Mutating a minibinder against BAG2

A lone lysine stands out among the leucines and valines of this largely helical site, and the starting binder meets it with acidic side chains. The target is BAG family molecular chaperone regulator 2 (BAG2) from Thoracicalcarea, possibly just one domain of it, and the binder has 73 residues and two helices. All structures and binding effects here come from calculation, with nothing measured.

Target sequence: MEPEEASAVSGDPRSVSGQLKQMMELVEHQVDALVEDTRRIQAERDNLIGTLLILQNDENVQGLEPRDKETVSATCESLVQKCLGVEINIDPAREPDQEVALHMVNNWIDQLVLTARQDPAQARLKCETYVRTLNGDGLVDETFSSIVTGCATTDRETVGSRLSGLLNYIDYMMGRPSEME

Starting binder: SMSLPERLSSDPREKFEFLRQLRARIDAVERAEEIASEKLEILADGEVETVEEAEEIVREARESVREVLREAR

Here is the predicted structure of the unmutated complex.
């Protein structure tokens, strides 16, 4: 969209364009700060998962009374699932492995969205690799392939659409001139 | 990872207290991630029309993230 009505400022085009570019760079710095906050949050979540797994397998936990041991183990499992964003499924009519797989895939896509602001070339490479993995096209990411195979078929289609859309968005961002709208 | 003191791991009450602290931090981390991710998606989608609007969104998001994480400590 245009704006530009101060086009009468033609006697100083460098100044107007330069001021707008500086403002956009300032906002980008603040967005980058928020992205960095997100990376630290994710790192803390990953560390908490590791801590829970260590606690779950700790020898002193194995020496607790059976009820306390069961409580600690169930709590650790619940918290690991919460960190992964998957509710603990005790109902045998549900398919919790498909829900876990979908959550893990969506979390990786969320990480790609965050990465696209800081390192779009890397985000593009990962995103393209995942799209090719879904399509069975050549050498692929084996970990992603293993996880996405655990998703329901309709979920795989949704994931594929999301990844393709993100790849197109990243290509648009990397290919367009940096300017206003 | 968070360190697990050796004395703490030998006392069941201290283990349960540590788990409660981990739950509170995990809840806060989850809320902070939701806030940051939602705002980053809004910025990435290009729904924001002005630089000032983008700055307010980022500032508000960062303040909310810090408050959520501070309350869980």
């Amino acid at each position: 969209m245009e704006p530009e009505e101060a086009s009468a400022v033609s006697g100083d085009p460098r100044s107007v364009s330069g001021q707008l570019k500086q403002m956009m760079e300032l906002v980008e710095h603040q967005v980058d700060a928020l992205v960095e906050d997100t990376r630290r949050i994710q790192a803390e979540r990953d560390n908490l998962i590791g801590t829970l797994l260590i606690l779950q397998n700790d020898e002193n936990v194995q020496g607790l009374e059976p009820r306390d041991k069961e409580t600690v183990s169930a709590t650790c499992e619940s918290l690991v699932q919460k960190c992964l964003g998957v509710e603990i499924n005790i109902d045998p009519a549900r398919e919790p492995d498909q829900e876990v797989a979908l959550h893990m895939v969506n979390n990786w896509i969320d990480q790609l969205v965050l990465t696209a602001r800081q390192d779009p070339a890397q985000a593009r490479l990962k995103c393209e690799t995942y799209v090719r993995t879904l399509n069975g096209d050549g050498l692929v990411d084996e970990t992603f392939s293993s996880i996405v195979t655990g998703c329901a078929t309709t979920d795989r289609e949704t994931v594929g659409s999301r990844l393709s859309g993100l790849l197109n968005y990243i290509d648009y961002m990397m290919g367009r001139p940096s300017e206003m709208e | 990872s968070m360190s697990l003191p050796e004395r703490l791991s030998s006392d069941p009450r201290e283990k349960f207290e540590f788990l409660r602290q981990l739950r509170a931090r995990i809840d806060a981390v989850e809320r902070a991630e939701e806030i940051a991710s939602e705002k980053l998606e809004i910025l990435a989608d290009g729904e924001v029309e002005t630089v000032e609007e983008a700055e307010e969104i980022v500032r508000e998001a960062r303040e909310s993230v810090r408050e959520v994480l501070r309350e869980a400590r």

That lysine is target K82, paired with binder D27 and E30. Every mutation below is made in the binder, on the best design so far.

1. Q: Would the R25Q, K39E mutant bind better or worse than the starting design? A: Worse, by prediction. In the first helix, binder R25 forms a salt bridge with target E44, while binder K39 only grazes target L34. The mutant has no reliable pose, so its contacts are unknown. Both mutations make the binder more negative, which may suit an acidic target poorly, but neither can be blamed individually.

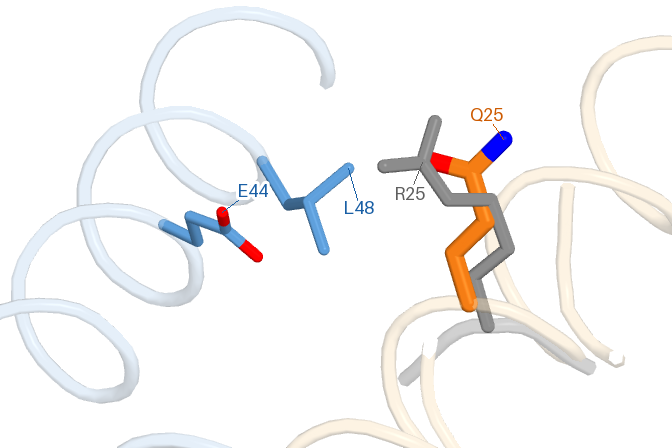
R25Q near target E44 and L48, with the old side chain gray, the new one orange and target residues blue. These views use one predicted model apiece and draw its polar contacts as dashes; only those that persist from model to model count as bonds in the text.

2. Q: After K15Q, does predicted binding go down? A: No, it goes up. Binder K15, early in the first helix, lies against target N60 and V61. Glutamine meets target L64 instead, and binder L4 gains contact with target L55. A neutral side chain may sit more comfortably beside these greasy residues than a charged one. K15Q is carried forward.

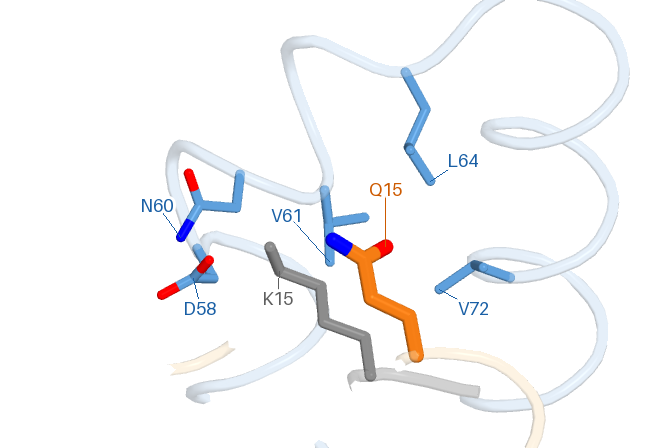
K15Q with target N60, V61 and L64.

3. Q: Does L43F with V48L favour binding or disfavour it? A: The prediction disfavours it. Binder L43, late in the first helix, rests on target V31, and binder V48, in the connecting loop, hardly reaches target M23. Both replacements are larger, so crowding is plausible, but no dependable pose emerges to show it. The pair is dropped.

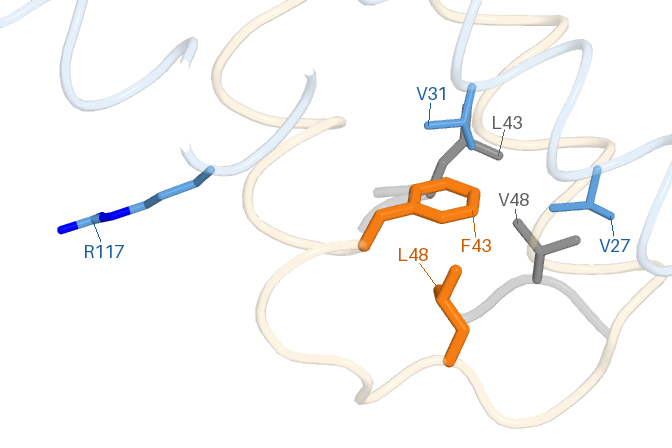
L43F and V48L with target V27, V31 and R117.

4. Q: Would the R25E, A44G mutant bind better or worse than the best design so far? A: It is predicted to bind worse. Binder R25 lies along target L48 and pairs with target E44, while binder A44 just brushes target R117. Glutamate would put like charges together, and glycine can loosen a helix. With the mutant's placement uncertain, either explanation remains a guess.

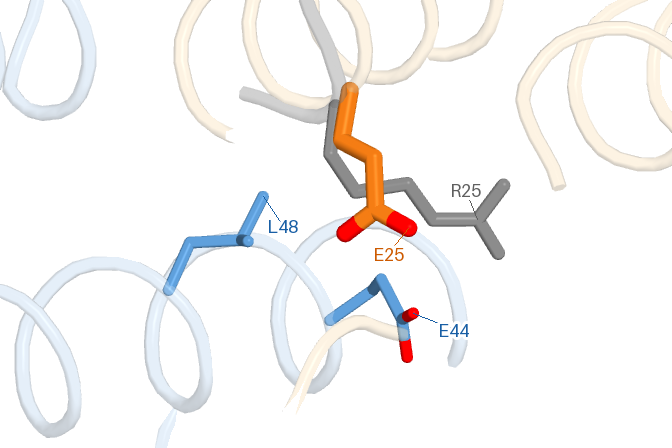
R25E beside target E44 and L48.

5. Q: With S10N and R25L, does computed binding fall? A: Yes, it falls. Binder S10, in the opening loop, has only slight contact with target N60 and L64. Leucine at binder position 25 could in principle suit target L48, but offers nothing polar to target E44. There is no trustworthy pose, and the two effects cannot be separated.

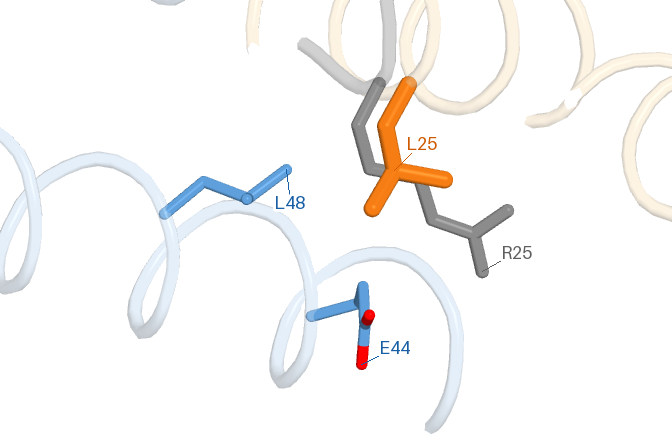
R25L beside target E44 and L48.

6. Q: Is F18N expected to help binding or hinder it? A: To hinder it. The ring of binder F18, in the first helix, rests against target T51. Asparagine is smaller and polar, and the mutant cannot be placed with confidence. This single mutation suggests that the position needs a broad nonpolar surface, so phenylalanine stays.

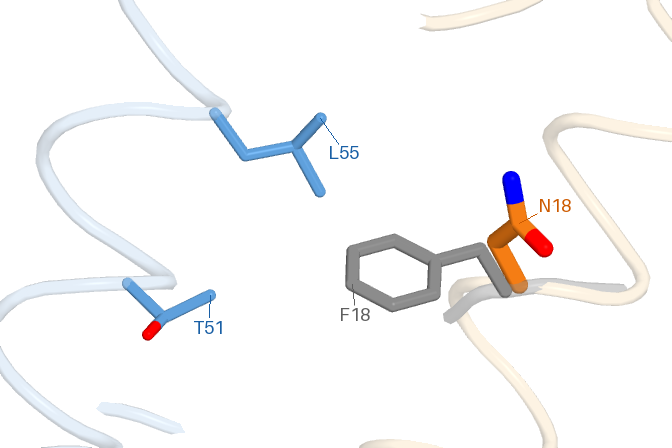
F18N, laid onto the earlier design's pose, with target T51 and L55.

7. Q: Would the E55L mutant bind better or worse than the best design so far? A: Neither; the prediction is about the same. In the second helix, binder E55 lies against target Q30, whereas leucine reaches the nonpolar target L26 and V27. Binder V51 trades target L26 for L20 and M24, and binder E52 gains target M23, but binder L4 leaves target L55. Gains and losses may cancel, and the mutation is not kept.

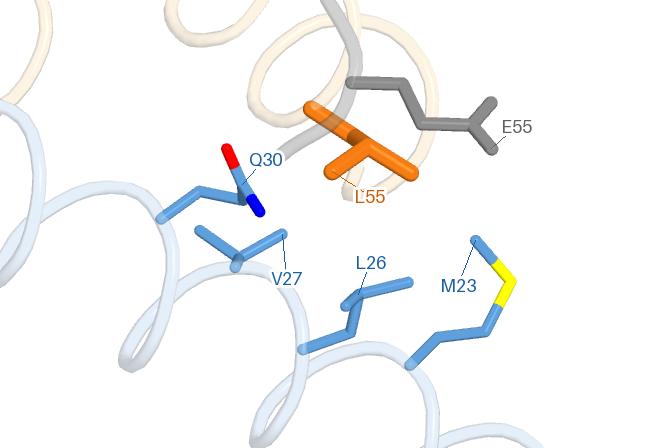
E55L with target M23, L26, V27 and Q30.

8. Q: After E33S and V65I, does predicted binding drop? A: No, it rises by a large margin. In the first helix, binder E33 has a salt bridge with target R45; serine instead hydrogen bonds to the backbone of target E87. In the second helix, binder V65 scarcely reaches target I41, while the larger isoleucine settles against it. Elsewhere, binder M2 meets target Y169, binder Q15 gains target V61 and a hydrogen bond to the target N60 backbone, and binder L4 loses target L55. A short polar side chain and a fuller hydrophobic one may together allow a closer fit, though their shares are unknown. Both are carried forward.

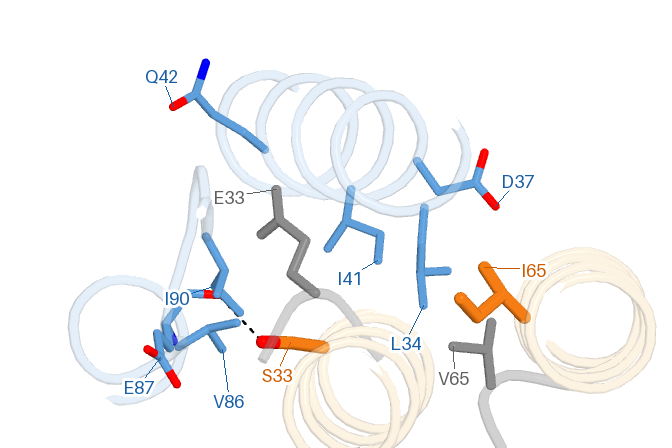
E33S and V65I with target I41, V86, E87 and I90.

9. Q: Does L19E with S37Q favour binding or disfavour it? A: It strongly disfavours it, in the prediction. In the first helix, binder L19 nestles among target L55, V72 and T75, and binder S37 hydrogen bonds to target E87. No convincing pose remains. Burying a charge in that mostly nonpolar patch is probably costly, although the longer glutamine could also spoil the hydrogen bond.

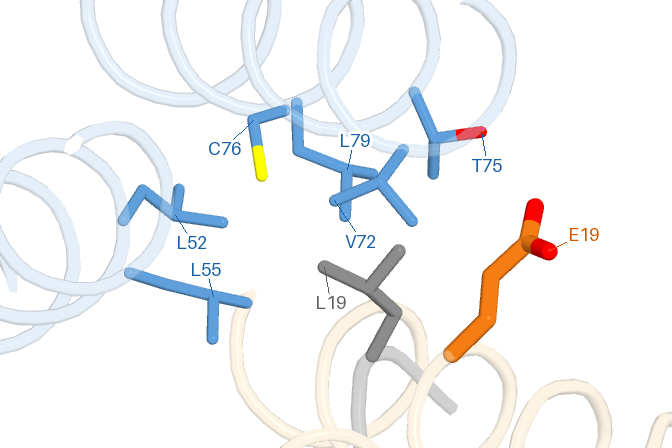
L19E among target L55, V72, T75 and L79.

10. Q: Would the R25Q, E55Q mutant bind better or worse than the best design so far? A: About equally well, as modelled. Binder Q25 gives up arginine's salt bridge with target E44 but stays against target L48. Binder Q55 touches target Q30, as glutamate does. Neither charge appears essential here, and the pair is not adopted.

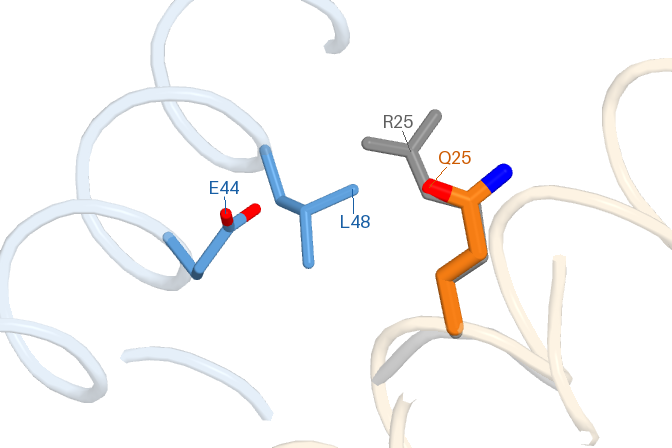
R25Q with target E44 and L48.

11. Q: Does V51G lower the predicted binding? A: No, it stays level. Binder V51, early in the second helix, sits against target M23 and L26, which glycine hardly contacts. Binder A36 picks up target L34, while binder R62 loses target A33. This end of the interface seems to contribute little, or small shifts compensate. Valine stays.

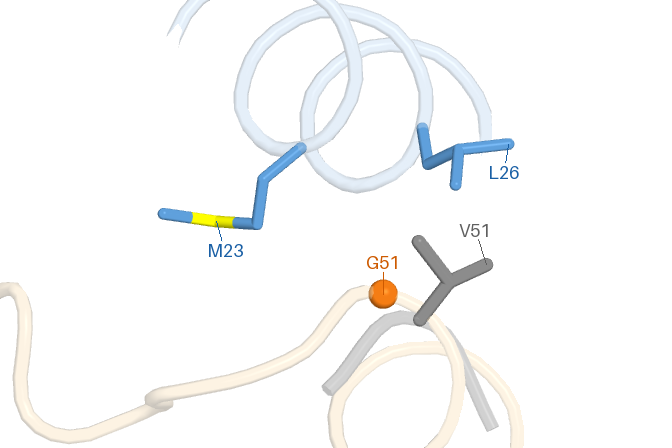
V51G with target M23 and L26.

12. Q: Does R25Q alone favour binding or disfavour it? A: Neither, the calculation suggests. The salt bridge to target E44 goes, contact with target L48 remains, and binder R62 slips off target A33. The bridge therefore seems dispensable in this design. The setback in mutant 1 may reflect K39E, the combination, or the earlier design's greater reliance on arginine. R25Q is not kept.

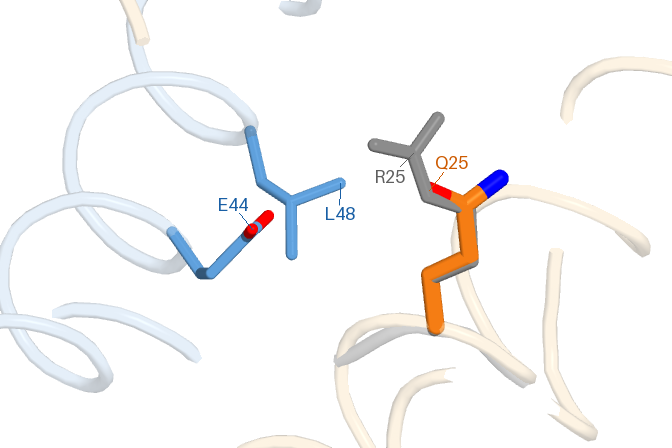
R25Q on its own, beside target E44 and L48.

13. Q: Would the A44G, E55D mutant bind better or worse than the best design so far? A: Neither; it is expected to be similar. Binder A44 now rests on target P92, and binder E55 on target Q30. Both shorter replacements barely reach those partners. Binder M2 also loses target Y169, and binder L40 loses target V31. These contacts apparently carry little weight, and the best design so far is unchanged.

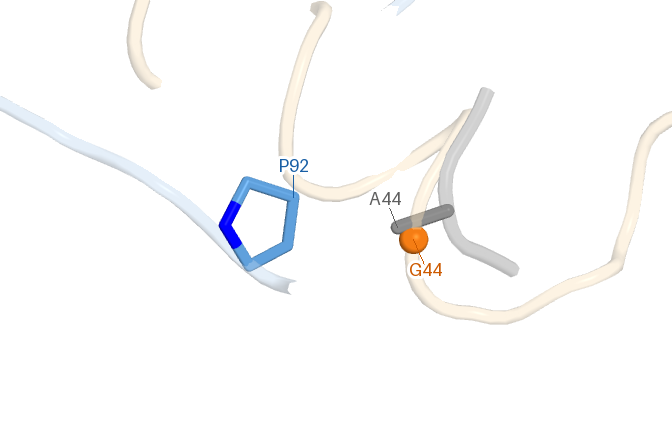
A44G beside target P92.

14. Q: After L22I and A36K, does computed binding go down? A: Yes, it does. In the first helix, binder L22 contacts target T51 and L52; isoleucine keeps L52 but exchanges T51 for L48. Binder A36 only skims target L34, T38 and I41, whereas lysine presses against them and hydrogen bonds to target T38 and the target I90 backbone. Binder L19 gains target L79 and binder L69 gains target R40, but binder F16, I26 and L40 lose target D68, L48 and I90, respectively. The contacts alone do not explain the decline. Burying lysine's charge, or changing the leucine's shape, may cost more than the new bonds return.

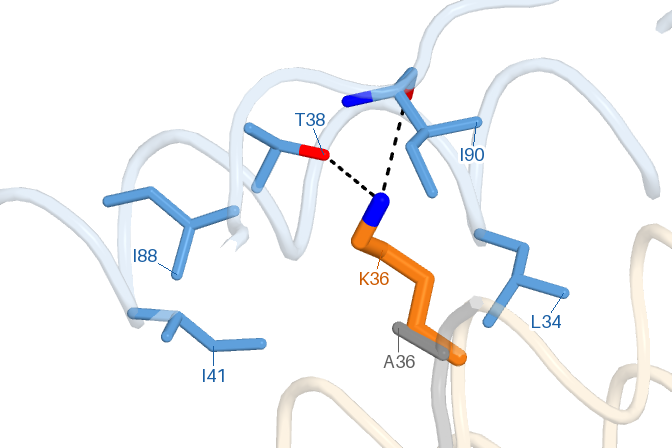
A36K with target L34, T38, I41 and I90.

15. Q: Is R23H predicted to favour binding or disfavour it? A: Neither, it seems. Binder R23, midway along the first helix, leans on target L79. Histidine keeps that contact and adds target K82. Either side chain seems able to cover the leucine, so arginine stays.

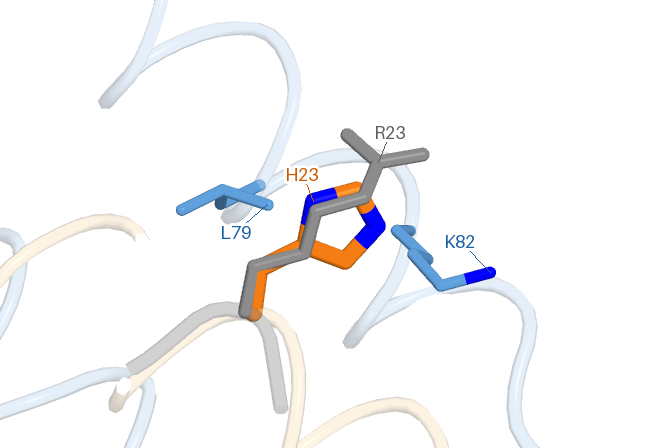
R23H with target L79 and K82.

The best design overall is mutant 8, carrying K15Q, E33S and V65I. It has a confidently modelled interface and is predicted to bind far better than the start.

Final binder: SMSLPERLSSDPREQFEFLRQLRARIDAVERASEIASEKLEILADGEVETVEEAEEIVREARESIREVLREAR

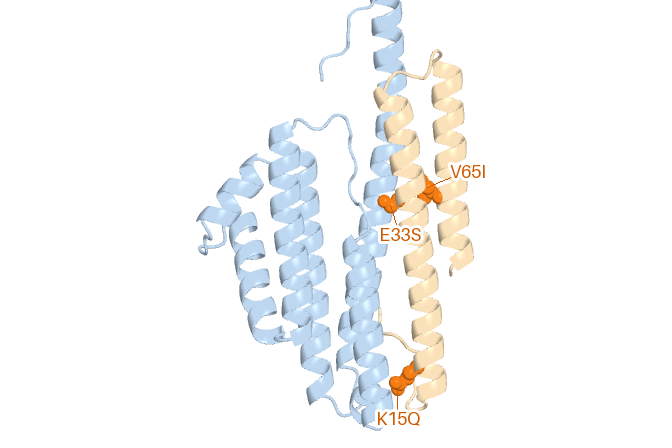
The whole final complex, with the target pale blue, the binder pale orange and side chains that differ from the start as orange spheres.

What does this target want from a binder? The predictions favour a nonpolar stripe along the first helix, where binder F16, F18, L19, L22 and I26 cover a surface including target L48, T51, L52, L55, V72 and L79. The evidence is most direct for F18. Binder D27 and E30 pair with target K82 in the model, though neither is tested. Neutral glutamine is favoured over lysine at binder position 15, and so is the combination of serine at 33, by the target E87 backbone, with isoleucine at 65, against target I41.

Binder positions 23, 51 and 55 tolerate the substitutions tried, and position 25 accepts glutamine in the final design. The predictions argue against a small polar residue at 18 and, less certainly because the mutations come in pairs, against charge at 19 or 36, glutamate or leucine at 25, and extra bulk at 43 and 48. Added contacts alone do not ensure better predicted binding.